# Design review: a nanobody against ClpS

The target is the bacterial ATP-dependent Clp protease adapter protein ClpS.

Target sequence: MSSCTSCEVKDQTNTAQLPEWGKRYKVILLNDDVTTMDFVVMILLDVFLKSFDDAVELMFQIHYEGMGIAGVYVKEIAEAKQEQVRQLAAAAGFPLRCTLMQE

Starting nanobody, numbered sequentially: QVQLVESGGGLVQAGGSLRLSCAVSGRISSISTRGWFRQAPGKEREFVATIIWITGFALYADSVKGRFTISRDTAKNMVFLQMNSLKIEDTALYYCAVGEFRRDSDGRVRRGKDYWGQGTQVTVSS

The predicted pose of the binder on its target:
């Protein structure tokens, strides 16, 4: 069993025909009036492995724009990220919503 | 128009403590991060600690966790770095920095301007 989690980072520059792994899902965090900014930053650091600067920028985007794309992954990984967010938010008592949208 | 002025640097024995201060003048959005970077001779500038201005949430480089504490005084528009248990490896020029965020005409949040101080020298002797 491989220990690789999401070792490859694929950018969005290629719109040509991708191999069968080319279907990607945006993992989207939605703003709400209860979830704290600090919790959102922690999610972005711990689940999505963002740098601090990227996590803070994205947290402000979620807060002020209503939503933000936390990452783009193949389906299985995107679903795992969504579930991890759901579990952490529930444990902390926050209604943070995480949705998936095919890229 | 925005100025960052560091103070509190100096020469200190290993194991000692120093407190750095950064006074920020001029208008900066409360949607900002403020923090400290350092640069030792012959090395690249590295992150030390930062604080999200609105919330007070702090993050530290692994090399300083447990020894350094960042704090803020919002009324005085100041950020501080308490440095304890100093090591020779902490010797560097320490810069105060502010990262501003702005909303553009589309309503999106984007990085704005970064501000840097001139630096204050911290020298740790054995």
């Amino acid at each position: 069993m491989s220990s690789c989690t999401s070792c490859e980072v694929k950018d969005q520059t290629n719109t040509a025909q991708l191999p069968e792994w080319g279907k990607r899902y945006k993992v989207i965090l939605l703003n709400d009036d209860v979830t704290t900014m600090d919790f959102v930053v922690m999610i972005l650091l711990d689940v999505f492995l963002k740098s601090f600067d990227d996590a803070v920028e994205l947290m402000f985007q979620i807060h002020y724009e209503g939503m933000g794309i936390a990452g783009v992954y193949v389906k299985e990984i995107a679903e795992a990220k969504q579930e991890q967010v759901r579990q952490l938010a529930a444990a902390a008592g926050f209604p943070l919503r995480c949705t998936l949208m095919q890229e | 128009q925005v100025q960052l002025v560091e103070s509190g640097g100096g020469l200190v024995q290993a194991g000692g403590s120093l407190r750095l201060s950064c006074a920020v003048s001029g208008r900066i959005s409360s949607i900002s991060t403020r923090g400290w970077f350092r640069q030792a001779p012959g090395k690249e500038r590295e992150f030390v600690a930062t604080i999200i201005w609105i919330t007070g949430f702090a993050l530290y480089a692994d090399s300083v966790k447990g020894r350094f504490t960042i704090s803020r005084d919002t009324a005085k528009n100041m950020v501080f770095l308490q440095m304890n248990s100093l090591k020779i490896e902490d010797t560097a020029l320490y810069y105060c920095a502010v990262g501003e965020f702005r909303r553009d005409s589309d309503g999106r949040v984007r990085r704005g301007k970064d501000y840097w101080g001139q630096g204050t020298q911290v020298t740790v002797s054995s």

All structures and binding outcomes here are predictions from modeled complexes, not measurements.

## 1. F101K, R110M

In the binder's CDR3 loop, Phe101 rests against target Val56, Glu57 and Phe60, while Arg110 grazes Glu57. Predicted binding is greatly weakened relative to the starting sequence. No reliable pose emerges, plausibly because charged lysine suits this largely nonpolar patch poorly. The start remains the parent sequence until a design improves on it.

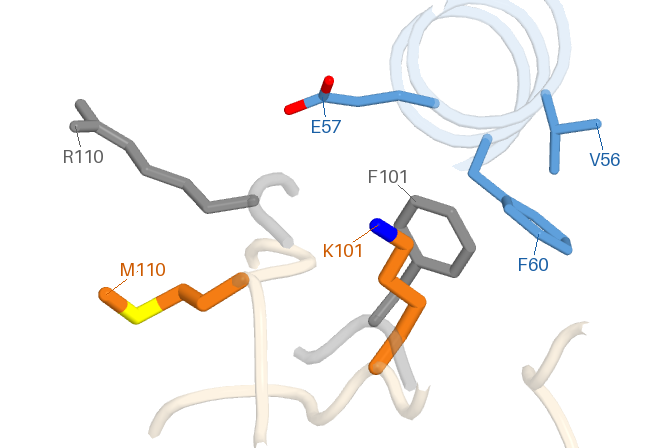
F101K and R110M overlaid on the parent pose near target Val56, Glu57 and Phe60, with old side chains gray, new ones orange and target residues blue. Here and below, any dashes link polar atoms that lie close in one sampled model; the discussion ignores those that don't recur across predictions.

## 2. I31G, S32V, I54L, R108K

Binder Ile31, in CDR1, lies against target Phe60 and Tyr64, a patch that Ser32 and Ile54 only brush; Arg108 meets target Glu65. What these swaps produce is weaker predicted binding. Leu54 reaches target Met37 and Lys108 keeps Glu65, but Gly31 and Val32 make no lasting contact. Uncovering the aromatic pair is the likely cost.

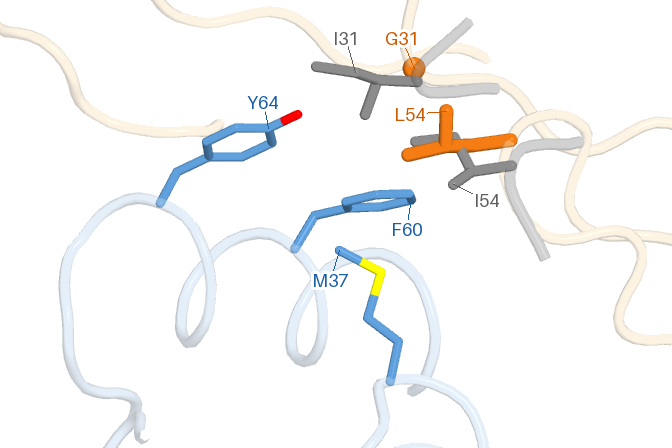
I31G and I54L with target Met37, Phe60 and Tyr64.

## 3. S32G, T55S, F101S, V109T

Besides Ser32 and Phe101, this design changes Thr55, which touches target Met37 and hydrogen-bonds to Asp38, and Val109, which sits against target Phe60, Gln61 and Tyr64. It is predicted to bind far more loosely than the parent sequence. Its placement is uncertain, perhaps because hydroxyls at 101 and 109 replace nonpolar cover for Phe60.

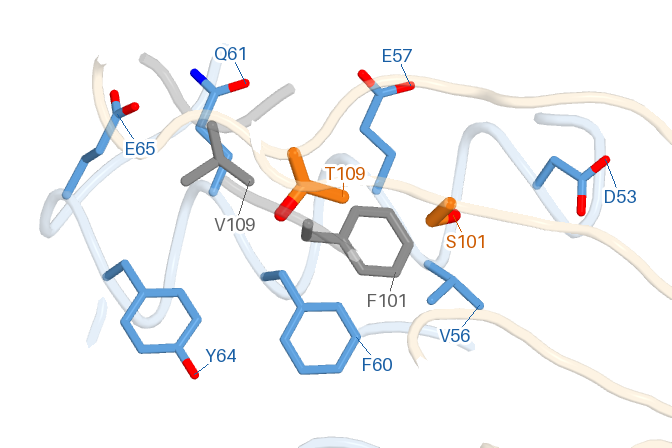
V109T and F101S along the target stretch from Asp53 to Glu65.

## 4. I31T, L59I, R103T, R111Y

Binder Ile31 and Arg103 share target Tyr64, Leu59 touches target Phe52, and Arg111 forms salt bridges with target Asp54 and Glu57. The variant is modeled as a severely compromised binder, with no settled pose. Lost charge pairing and a more polar position 31 could both contribute.

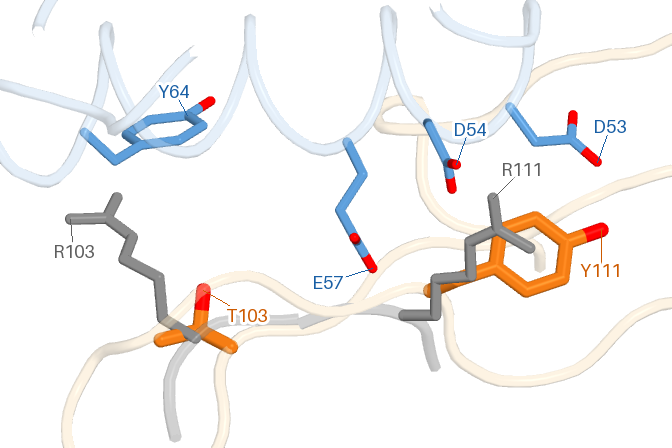
R111Y and R103T with target Asp53, Asp54, Glu57 and Tyr64.

## 5. I31F, F101W, G107D, R111S

Binder Ile31 and Phe101 share target Phe60, Gly107 skims target Glu65, and Arg111 pairs with target Asp54 and Glu57. Together the swaps are predicted to disfavor binding. The new contacts cannot be read reliably, but removing a positive charge and adding a negative one probably suits this acidic surface badly.

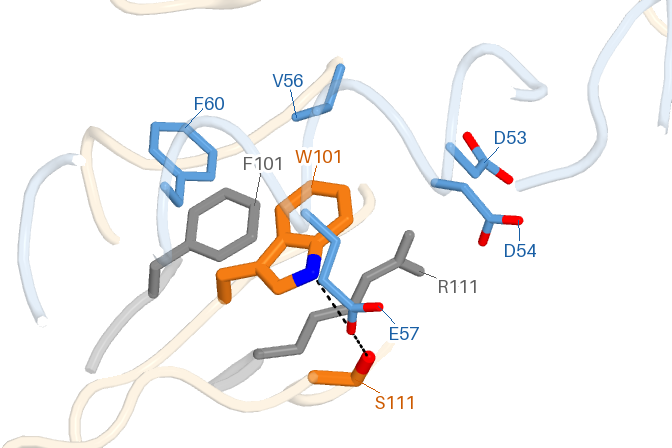
F101W and R111S with target Asp53, Asp54, Val56, Glu57 and Phe60.

## 6. I31T, F57H, F101R, R108N

Binder Phe57, in CDR2, covers target Asp38, Val41 and Met42; Ile31 and Phe101 meet target Phe60, and Arg108 meets Glu65. Computed binding falls far below that of the parent sequence. No dependable pose forms, likely because several hydrophobic side chains turn polar at once.

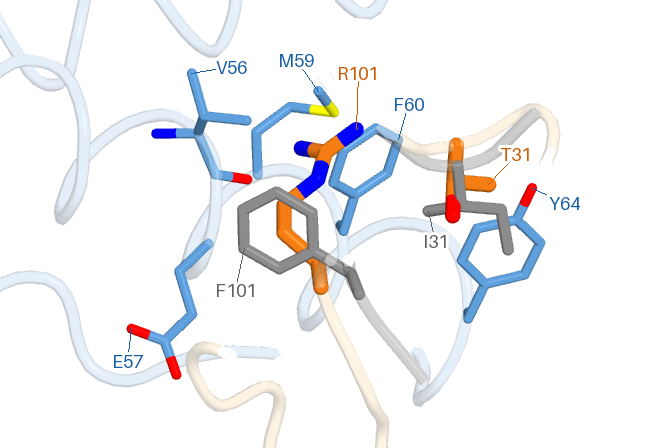
F101R and I31T overlaid on the parent pose near target Val56, Phe60 and Tyr64.

## 7. L59I, F101H

Binder Leu59 leans on target Phe52, and Phe101 on target Val56, Glu57 and Phe60. This pair of swaps produces weaker predicted binding. Ile59 adds target Leu45, while His101 keeps Glu57 and Phe60 but loses Val56. A smaller, more polar ring seems only a partial substitute for phenylalanine.

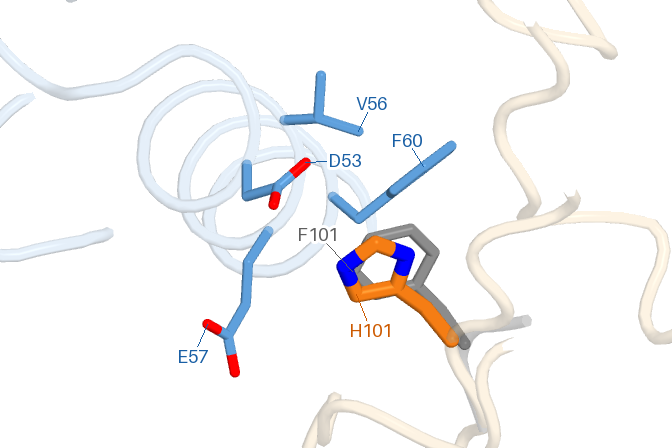
F101H with target Asp53, Val56, Glu57 and Phe60.

## 8. T50S, F101G

Binder Thr50 touches target Phe52, a helical turn from Val56, where Phe101 rests. The design is expected to be a much looser binder than the parent sequence. It finds no clear pose; deleting the ring is the likelier cause, though trimming Thr50 may contribute.

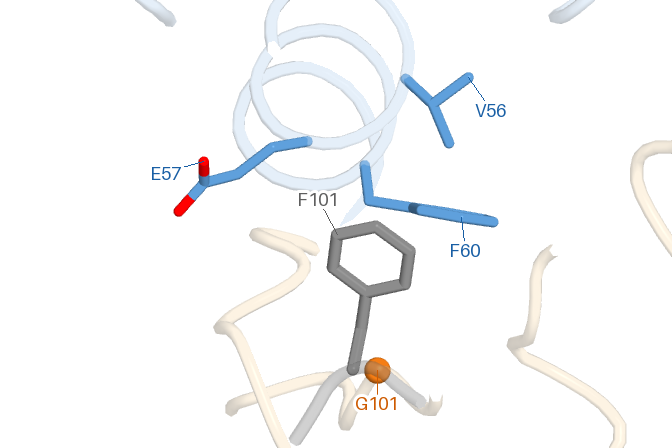
F101G overlaid on the parent pose near target Val56, Glu57 and Phe60.

## 9. I31L, T50F, L59A, F101N

Binder Thr50 and Leu59 both contact target Phe52, as Ile31 and Phe101 do Phe60. In the model, the variant behaves as a badly compromised binder. Its position is unresolved, possibly because packing around both target rings is disturbed.

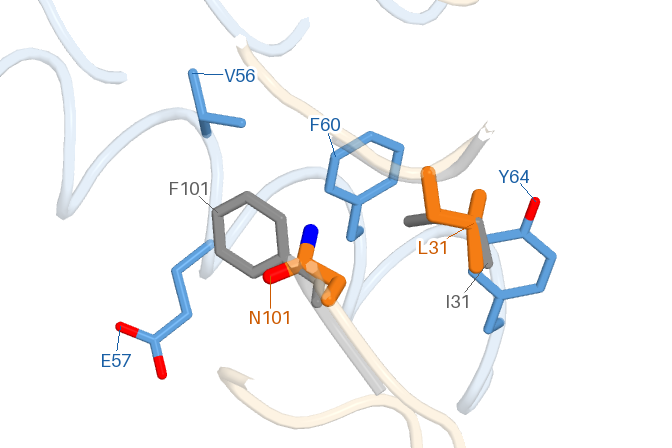
F101N and I31L overlaid on the parent pose near target Val56, Glu57, Phe60 and Tyr64.

## 10. I31M, R111K

Binder Ile31 covers target Phe60 and Tyr64, while Arg111 engages target Asp53, Asp54 and Glu57. These swaps are predicted to favor binding, and both enter the parent sequence. Met31 keeps both aromatic partners; Lys111 gives up the salt bridges for a backbone hydrogen bond to Glu57. Flexible methionine may fit the rings better, but the contacts do not explain the gain.

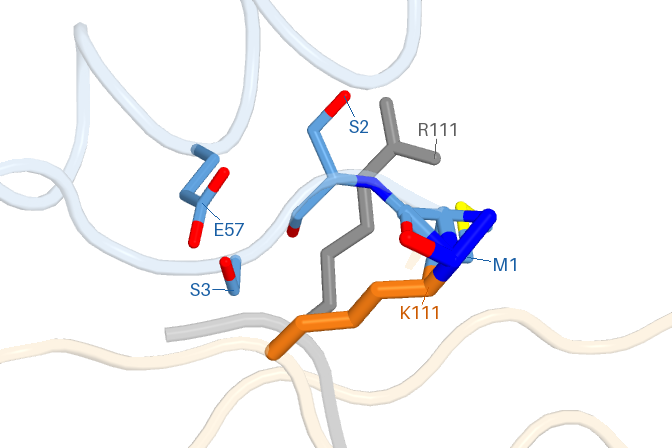
R111K, with the earlier binder overlaid on the new pose, near target Met1, Ser2, Ser3 and Glu57.

## 11. R108D, K111L

Binder Arg108 now forms a salt bridge with target Glu65, and Lys111 bonds to target Glu57. Predicted binding is sharply weakened. Leu111 keeps the backbone bond, but Asp108 merely brushes target Gln61. Binder Arg103 picks up Glu65, while Val109 loses target Tyr64 and Glu65, and Leu59 loses Leu45. A more negative loop is probably repelled by the acidic helix.

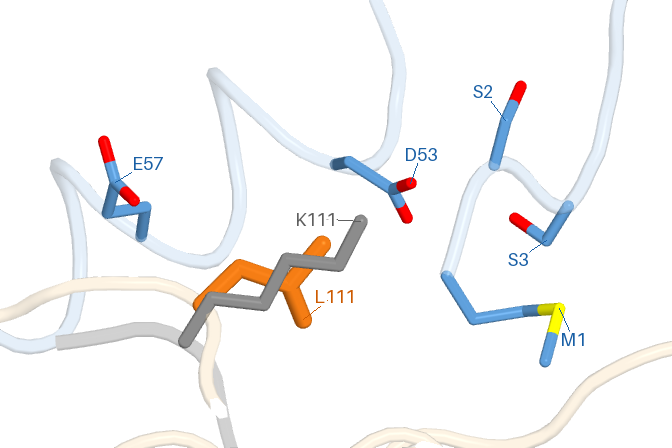
K111L with target Asp53, Glu57 and the N-terminal residues.

## 12. V109T, K111N

Binder Val109 contacts target Phe60, Gln61 and Tyr64 and has a backbone hydrogen bond to Glu65; Lys111 has one to Glu57. The result is much weaker predicted binding. Thr109 retains only Gln61, Asn111 hardly reaches Glu57, and binder Leu59 loses target Leu45. Threonine resembles valine in shape, so polarity is a plausible culprit, alongside the lost charge.

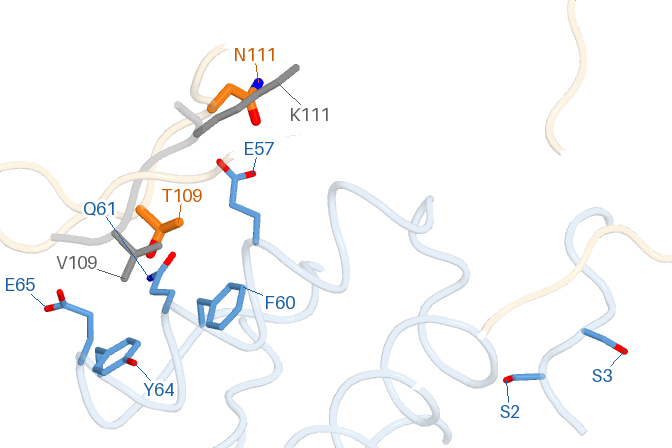
V109T and K111N with target Glu57, Phe60, Gln61, Tyr64 and Glu65.

## 13. V109A, D114T

Binder Val109 spans target Phe60, Gln61 and Tyr64, whereas Asp114 has no stable target partner. The design is computed to bind more loosely than the parent sequence. Ala109 loses Tyr64 and the bond to target Glu65, and Thr114 stays uninvolved, suggesting that alanine is too small here.

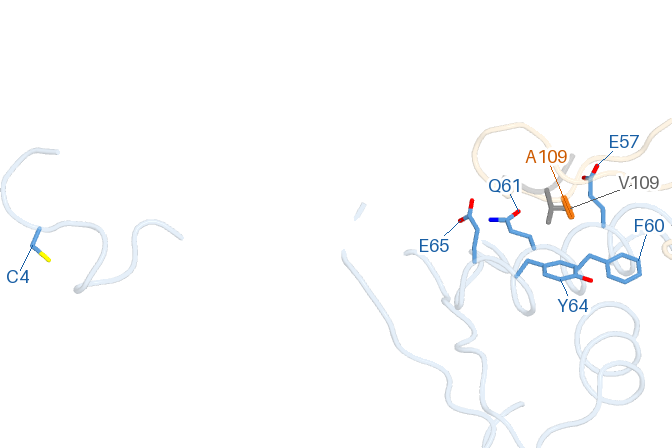
V109A with target Phe60, Gln61, Tyr64 and Glu65.

## 14. M31Y, F101N, R108K, K111V

Binder Met31 and Phe101 share target Phe60, while Arg108 and Lys111 engage target Glu65 and Glu57, respectively. The variant is modeled as a heavily compromised binder with no trustworthy pose. Losing both the ring at 101 and the charge at 111 could account for this.

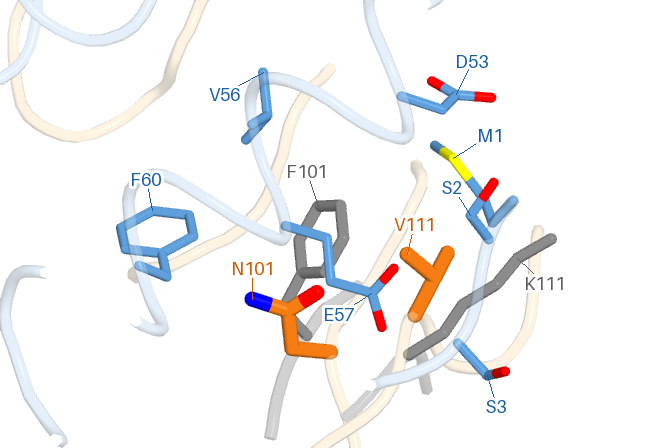
K111V and F101N overlaid on the parent pose near target Asp53, Val56, Glu57 and Phe60.

## 15. M31L, F57W, R110V, K111M

Binder Met31 touches target Phe60 and Tyr64, and Phe57 touches target Asp38 and Met42. Arg110 skims target Glu57, to which Lys111 bonds. The swaps are predicted to strongly disfavor binding. Yet those contacts persist, with Trp57 adding target Val41 and Met111 lying against target Asp53 and Glu57. Contacts do not explain the drop; the loss of two positive charges might.

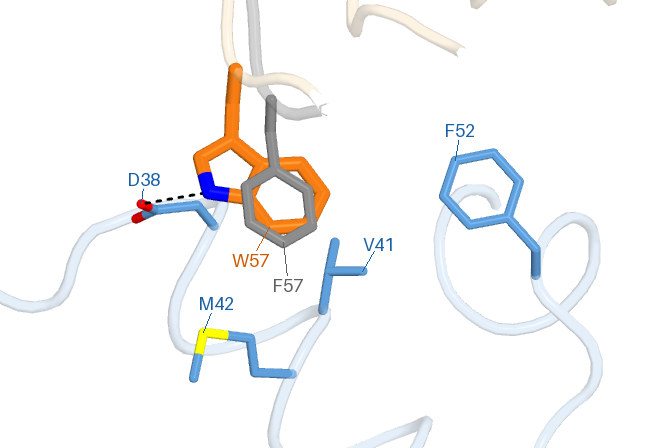
F57W with target Asp38, Val41, Met42 and Phe52.

## 16. T50R, G107R

Binder Thr50 sits against target Phe52, and Gly107 just reaches target Glu65. Predicted binding improves, and both swaps join the parent sequence. Arg50 keeps Phe52 and forms a salt bridge with target Asp53. Arg107 and binder Arg103 both pair with Glu65, and Arg107 makes a backbone hydrogen bond to target Gln61. Charge pairing apparently outweighs the losses: binder Leu59 leaves target Leu45, and Val109 leaves Tyr64 and Glu65.

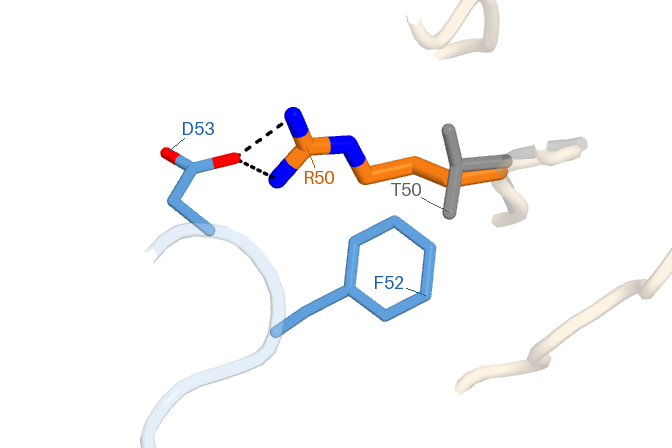
T50R with target Phe52 and Asp53.

## 17. S32N, V109I

Binder Ser32 grazes target Phe60; Val109 contacts Phe60 and Gln61. These swaps leave predicted binding essentially unaltered, so the parent sequence stands. Both new residues repeat the old contacts, suggesting room for isoleucine. Elsewhere, binder Arg103 leaves target Tyr64, and Arg107 loses its bond to Gln61.

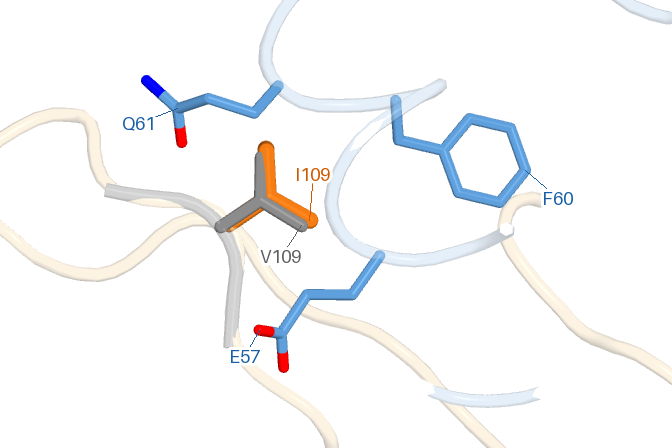
V109I, with the earlier binder overlaid on the new pose, near target Glu57, Phe60 and Gln61.

## 18. S32N, G99T, D104N, V109I

The same two swaps near target Phe60 return with changes at binder Gly99 and Asp104, neither of which steadily touches the target. The design is predicted to bind more tightly than the parent sequence, and all four swaps are kept. Contacts change as in design 17, except that Thr99 brushes target Asp53; Asn104 stays free. That comparison points to G99T, D104N or both, perhaps through a stiffer loop or less negative charge.

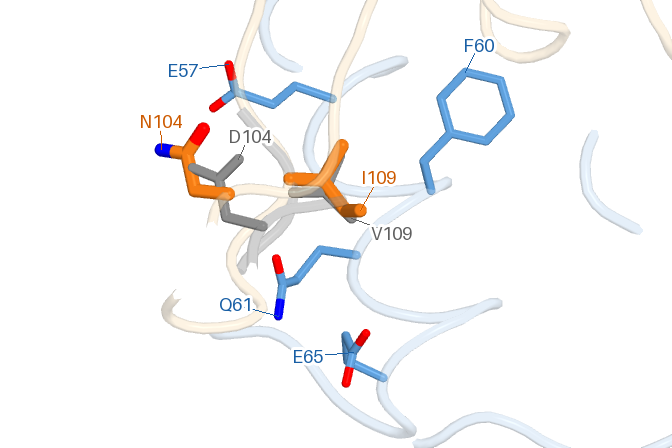
V109I and D104N with target Glu57, Phe60, Gln61 and Glu65.

## What ClpS wants from a binder

Design 18 is the best overall, carrying I31M, S32N, T50R, G99T, D104N, G107R, V109I and R111K, with far better predicted binding than the start.

Final sequence: QVQLVESGGGLVQAGGSLRLSCAVSGRISSMNTRGWFRQAPGKEREFVARIIWITGFALYADSVKGRFTISRDTAKNMVFLQMNSLKIEDTALYYCAVTEFRRNSDRRIRKGKDYWGQGTQVTVSS

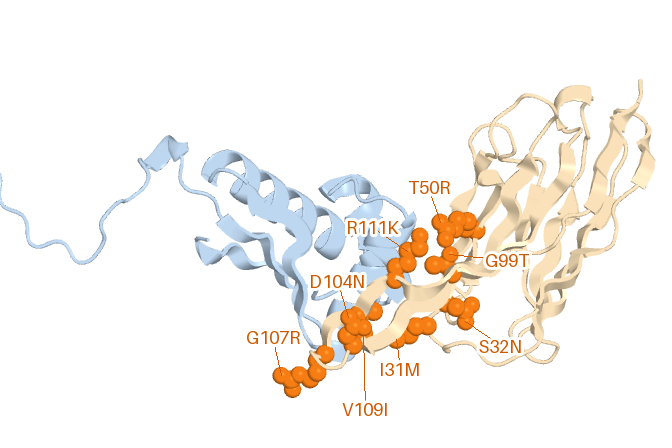
The final complex, with the target pale blue, the binder pale orange and side chains that differ from the start as orange spheres.

The predictions favor hydrophobic cover for target Val56, Phe60 and Tyr64: phenylalanine at binder position 101, methionine at 31, and valine or isoleucine at 109. Binder Ile52, Phe57 and Leu59 extend that cover to target Phe52, while Thr55 hydrogen-bonds to target Asp38.

Around this core they favor positive charge, with binder Arg50 and Lys111 pairing with target Asp53 in the final model, and Arg103 with Glu65.

They disfavor replacing Phe101, especially with a nonaromatic residue, shrinking position 109 or making it polar, neutralizing 111, and adding acidic residues to CDR3. Every design combines swaps, so these preferences for single positions remain inferences.